# Substitutions in a minibinder against a DUF2911 protein

The target is a DUF2911 domain-containing protein from Bacteroidota.

Target sequence: MKQSIKVLTISLICLFAANSMSFAQTTPPDKSKRPSQPATASGKFGNSTLTIDYSSPAVKGRKVWGELVPYDKVWRAGANEATTITTDGELTVAGKKLPAGKYSFYVMPTEKDWTVIVNSQTGQWGIKRGGETTRLPENDVLTASVTPKKSSIFNENLVYEVTKDGFVLKWENMELPVSVK

Starting binder sequence: QQEFSEKEKEQFREMMKPYRQGLQQLRQLMQQGQEDSPQGQQLIEYLFQMEYEIKLEFPGLEVPSVDEFLQQ

Structure prediction before any mutation:
Amino acid sequence: MKQSIKVLTISLICLFAANSMSFAQTTPPDKSKRPSQPATASGKFGNSTLTIDYSSPAVKGRKVWGELVPYDKVWRAGANEATTITTDGELTVAGKKLPAGKYSFYVMPTEKDWTVIVNSQTGQWGIKRGGETTRLPENDVLTASVTPKKSSIFNENLVYEVTKDGFVLKWENMELPVSVK
Amino acid sequence: QQEFSEKEKEQFREMMKPYRQGLQQLRQLMQQGQEDSPQGQQLIEYLFQMEYEIKLEFPGLEVPSVDEFLQQ
């Protein structure tokens, strides 16, 4: 029994490891080769620095809100890996306290106010099978309702900008300003 | 229809290579009856994720279906 289990395990591991070496190379390790390029936005609030690391998808002639990004479903608010928000000090984000740390950021768009979600899980890919996010709801540290507005310009690529009053997610024809103090 | 640049077509090919390789790995596992193993299920989940990402980045280009592959 031990021999048979070891042989099966070794055989499966060797087969999977050989194909996993090719398989692991299928996800481009060089982010610069991705269609949705990585980007960073940062700014200061008091003595604290807020940094947002994300991947910037393009509209590519699609309808985003309500189609590419369905209403009433949580969205990774970016592409590829989950968007992260890092702060080296306590902040007030959308009226709620956020301790120093590194977090993932998700959004649920609606036809009215949108929900923003800051989550303690990081390092994961932003979606799994069928486009559902990898967010674990039990790791949410903050959720808040935020009012979006129409953008005065068309943003082909998703952009986060940090302003004196917080940060703004911009894509296609919408902007989501999130207050930070 | 989205019209893709030569750069974007190259990016598509770069994403498709590992996806097709993963589908071949899945075929091998299925021939061994190992698709329900932990490793097989990890591969299947990855392939569904990759299919979704490729279709998301390259709307309108043909991407082999994991579901159809599993029905072989």

All structures and binding outcomes here are computed predictions, and none has been tested by experiment.

1. What happens when Tyr52Asn puts a small amide in the binder's second helix? Result: a large predicted loss, so the starting design remains the parent sequence. Tyr52 lies against target Ile127, Gly130 and Gly131, whereas the asparagine variant cannot be placed on the target with confidence. Glycines leave their backbone exposed, and a broad ring probably covers that surface as a short polar group cannot.

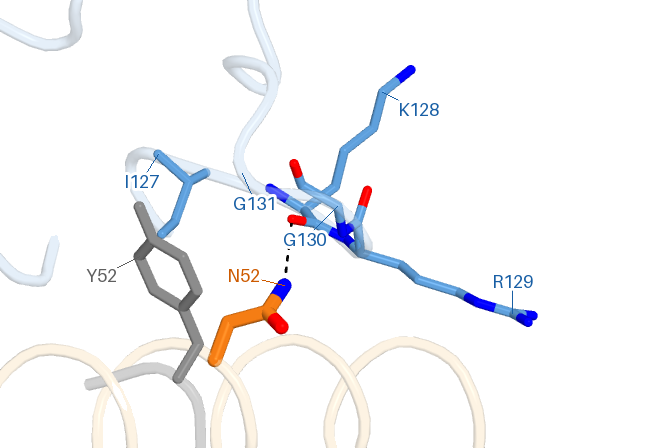
Tyr52Asn, with the old side chain in gray, the new one in orange and target residues Ile127 to Gly131 in blue. The close-ups each come from a single predicted structure, whose polar contacts are dashed; the text follows the consensus of the predictions, so the two can differ.

2. How does Gln2Tyr, in the binder's opening loop, fare? Result: predicted affinity increases greatly, and this variant becomes the parent sequence. Both side chains rest against target Lys60, but a ring may cover the lysine's hydrocarbon stem better. The binder also shifts: its Met15 reaches target Pro28 and its Pro59 reaches Lys60, while its contacts with target Phe23 and the salt bridge from its Asp67 to target Arg129 disappear.

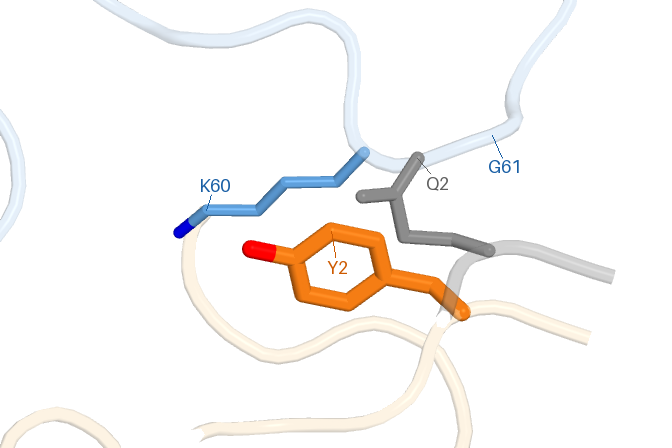
Gln2Tyr beside target Lys60 and Gly61.

3. Does Gln25Leu, in the binder's first helix, change anything? Result: it is predicted to be neutral and is not kept. The glutamine only grazes target Leu15, while the leucine, in a shifted pose, meets target Ile13 and Phe16. The pairing is chemically reasonable, but added hydrophobic contact does not guarantee a better design.

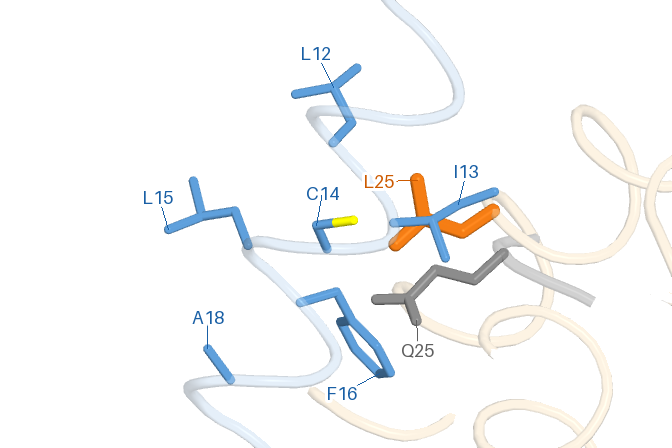
Gln25Leu with target residues including Ile13, Leu15 and Phe16.

4. What does Ile44Gln do by making a site on the binder's second helix polar? Result: computed binding stays about level, and the parent sequence stands. Neither side chain touches the target consistently, which may explain the tolerance. As the pose adjusts, binder Gln42 picks up target Met21, and binder Met15 leaves target Pro28.

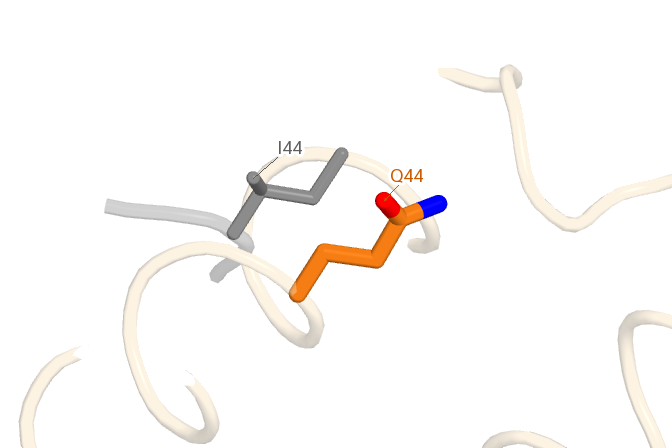
Ile44Gln, with no target residue near enough to draw.

5. What follows when Phe48His changes the ring at another second-helix position? Result: predicted affinity is essentially unchanged, so the binder keeps Phe48. Either ring lies against target Arg129, suggesting that a smaller, more polar flat group serves about as well. The binder moves and brings its Met15 and Pro18 to target Thr26, without net benefit.

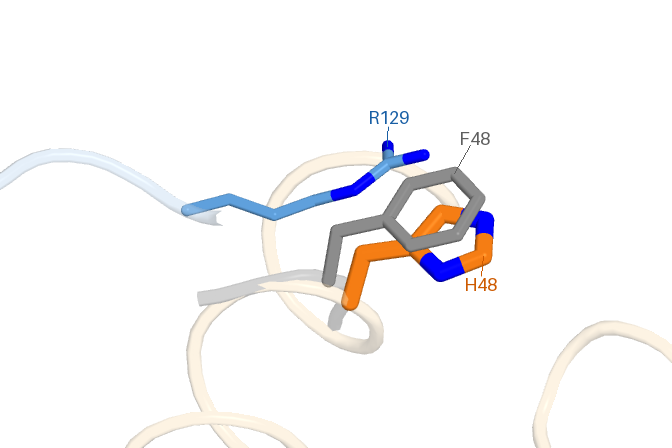
Phe48His next to target Arg129.

6. How does the binder respond to Met15Arg in its first helix? Result: computed binding goes down, and the methionine stays. Met15 fits against target Thr27, Pro28 and Pro35, but arginine only brushes target Thr26 and Pro28. These proline rings probably suit a flexible nonpolar side chain better than a charged one that prefers water.

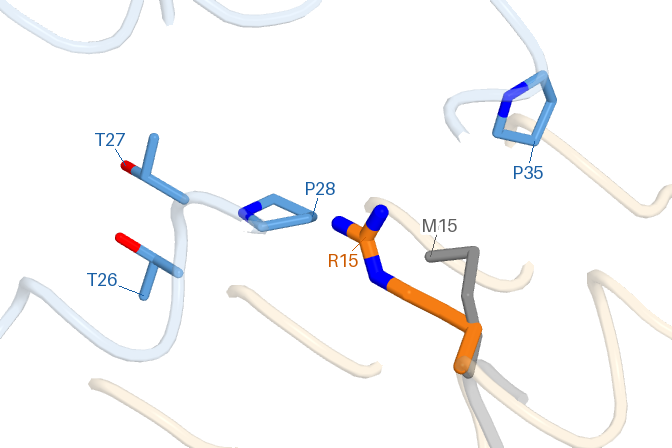
Met15Arg among target Thr26, Thr27, Pro28 and Pro35.

7. What is the effect of Phe4Ser in the binder's opening loop? Result: the substitution is predicted to be deleterious and is dropped. Phe4 has only a glancing contact with target Lys60, and serine has no lasting contact, although binder Gln11 gains a hydrogen bond to the backbone of target Arg34. The contacts explain little here; the ring may help organize the binder's own loop.

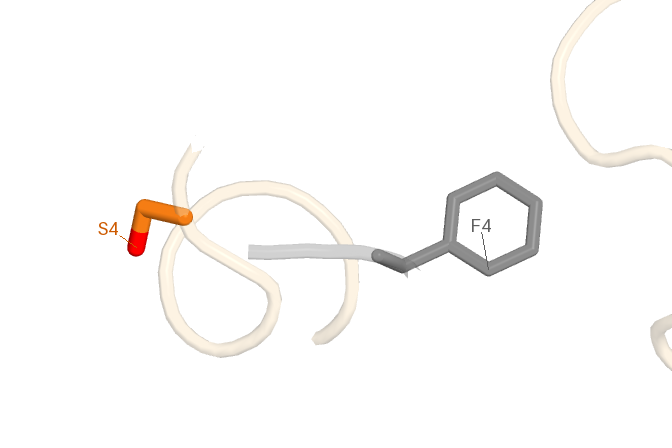
Phe4Ser, with the old binder laid onto the new pose and no target residue close enough to show.

8. Where does Gln11Tyr, in the binder's first helix, lead? Result: the variant is predicted to bind more weakly and is set aside. Gln11 touches target Pro35, while tyrosine spreads over target Pro29, Lys33, Arg34 and Pro35. However, the pose changes and binder Met15 loses target Pro28 and Pro35, so the ring may gain its contacts by displacing a useful neighbor.

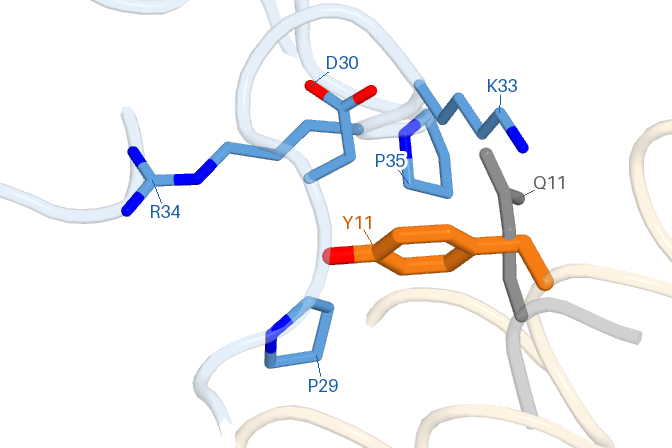
Gln11Tyr with target Pro29, Asp30, Lys33, Arg34 and Pro35.

9. What if Tyr2Pro places a proline near the start of the binder? Result: predicted affinity decreases sharply, and Tyr2 is retained. The tyrosine leans on target Lys60, which proline hardly reaches. The binder shifts, separating its Pro59 from Lys60 and its Met15 from target Pro28. Both contacts arrived with the tyrosine, supporting the idea that this residue helps set the pose.

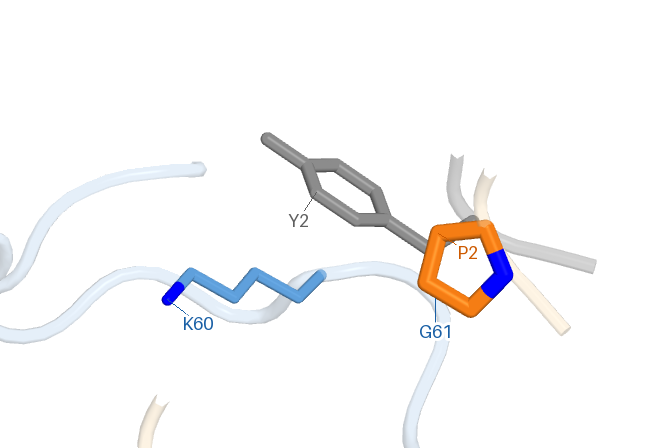
Tyr2Pro beside target Lys60 and Gly61.

10. Does a positive charge from Gln42Lys, in the binder's second helix, matter? Result: there is no clear predicted gain or loss, and the parent sequence is unchanged. The glutamine only skims target Asn19, and lysine finds no steady partner, as might be expected at the rim of an interface. In the altered pose, binder Gln49 meets target Trp125 while binder Met15 loses target Pro28.

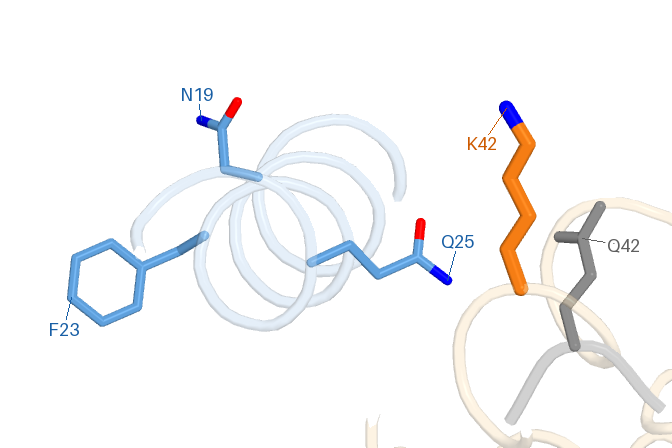
Gln42Lys with target Asn19, Phe23 and Gln25.

11. What comes of trimming a second-helix side chain with Glu45Ala? Result: computed binding holds roughly steady, and the substitution is not carried forward. Binder Glu45 rests on target Arg129, while alanine makes no consistent contact. That packing may be dispensable, or its loss may be offset as binder Met15 and Pro18 move up to target Thr26.

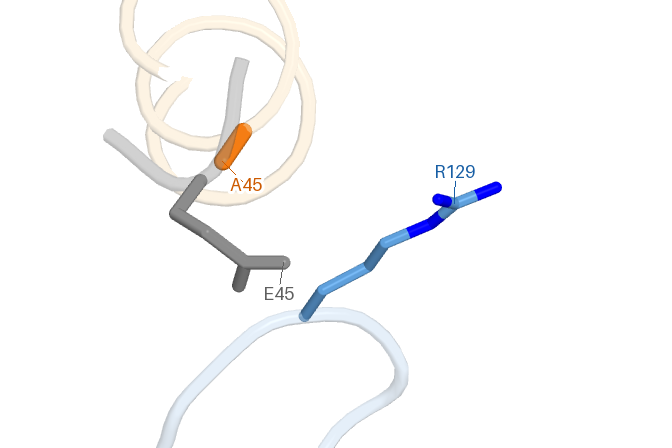
Glu45Ala near target Arg129.

12. How does Glu53Lys, a charge reversal in the same helix, turn out? Result: it is predicted to be strongly deleterious, so the binder keeps Glu53. The glutamate forms a salt bridge with target Arg76, hydrogen-bonds to target Trp125, and nestles against that ring and target Ile127. With lysine, no reliable placement emerges. Lysine cannot accept the hydrogen bond and would probably repel Arg76.

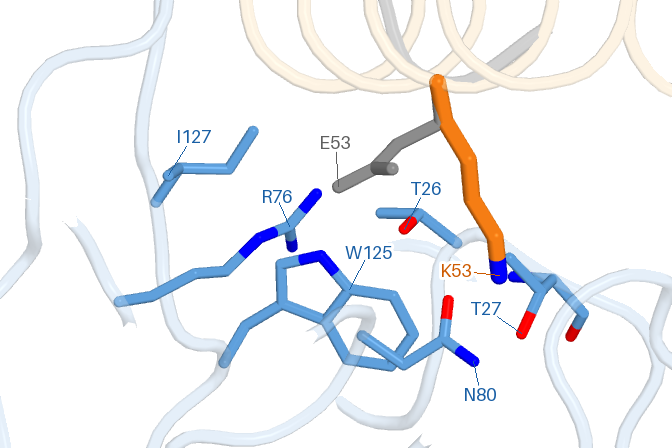
Glu53Lys laid onto the earlier design's pose, with target residues including Arg76, Asn80, Trp125 and Ile127.

13. What does Phe4Arg bring to the binder's opening loop? Result: a predicted loss, which leaves Phe4 in place. The pose moves, and the ring's faint contact with target Lys60 gives way to no stable contact. Since both small serine and long arginine fall short, hydrophobic or aromatic character may be what counts here, though the contacts do not show why.

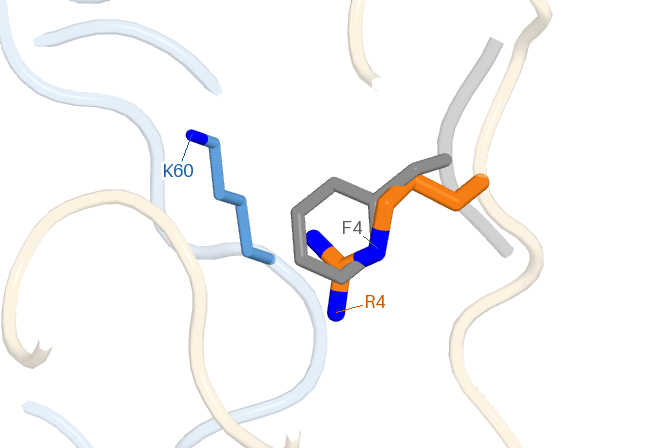
Phe4Arg with target Lys60.

14. What happens when Glu57Asp shortens an acidic side chain at the end of the binder's second helix? Result: computed binding goes up greatly, making this variant the parent sequence. Aspartate preserves the packing against target Pro35, the hydrogen bond to target Ser36 and the backbone hydrogen bond to target Lys60. It gives up the salt bridge to Lys60, which binder Glu8 now supplies. Binder Gln49 gains target Trp125 and binder Tyr52 gains target Arg76, while binder Met15 leaves target Pro28. The shorter side chain plausibly lets the helix settle into a better fit.

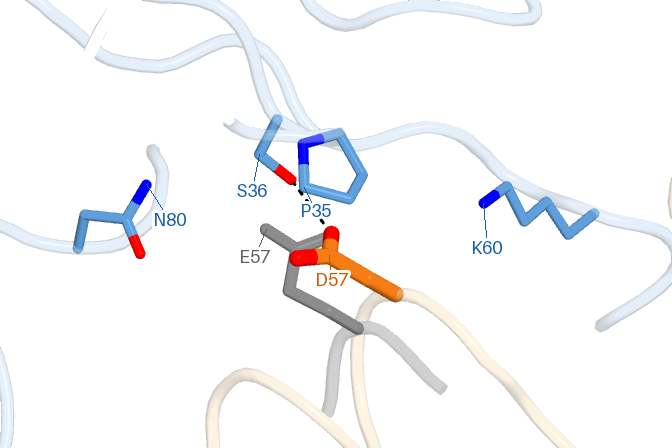
Glu57Asp with target Pro35, Ser36, Lys60 and Asn80.

15. Does removing a hydroxyl with Tyr46Phe, in the binder's second helix, make a difference? Result: the change is predicted to be neutral and is not adopted. Tyrosine lightly touches target Met21, Ser22, Phe23 and Gln25, whereas phenylalanine, in a shifted pose, lies along target Gln25 to Pro28. Closer contact with this stretch brings no evident advantage.

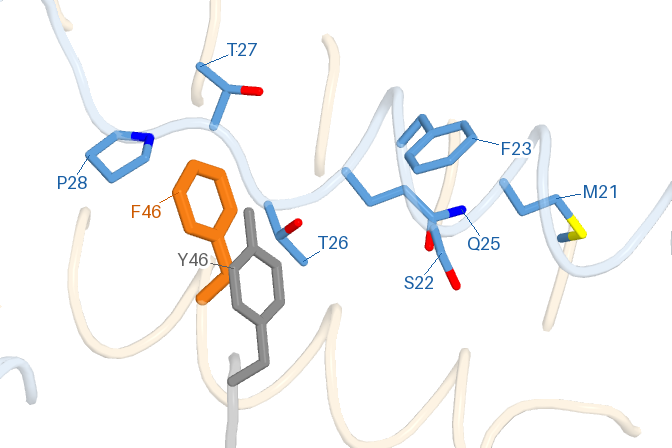
Tyr46Phe with target Met21 to Phe23 and Gln25 to Pro28.

The best design overall carries Gln2Tyr and Glu57Asp. Its interface is modelled with confidence, and it is predicted to bind much more tightly than the starting design.

Final binder sequence: QYEFSEKEKEQFREMMKPYRQGLQQLRQLMQQGQEDSPQGQQLIEYLFQMEYEIKLDFPGLEVPSVDEFLQQ

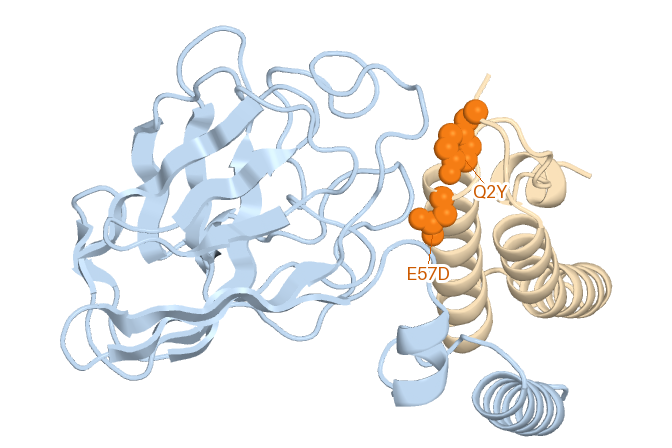
The whole final complex, with the target pale blue, the binder pale orange and the side chains from Gln2Tyr and Glu57Asp as orange spheres.

The predictions favor an interface built around the binder's second helix. It needs a broad ring at position 52 against target Ile127 and Gly131, and an acid at 53 facing target Arg76 and Trp125. At binder position 57, beside target Pro35 and Ser36, aspartate is preferred to glutamate. Outside that helix, the predictions favor a binder with tyrosine at 2 against target Lys60, phenylalanine at 4, and glutamine at 11 and nonpolar methionine at 15 sharing target Pro35.

The binder substitutions to avoid most, by prediction, are asparagine at 52, lysine at 53 and proline at 2, followed by serine or arginine at 4, tyrosine at 11 and arginine at 15. Binder positions 25, 42, 44, 45, 46 and 48 each tolerate the one substitution tried, and extra hydrophobic contact from 25 or 46 yields no predicted gain.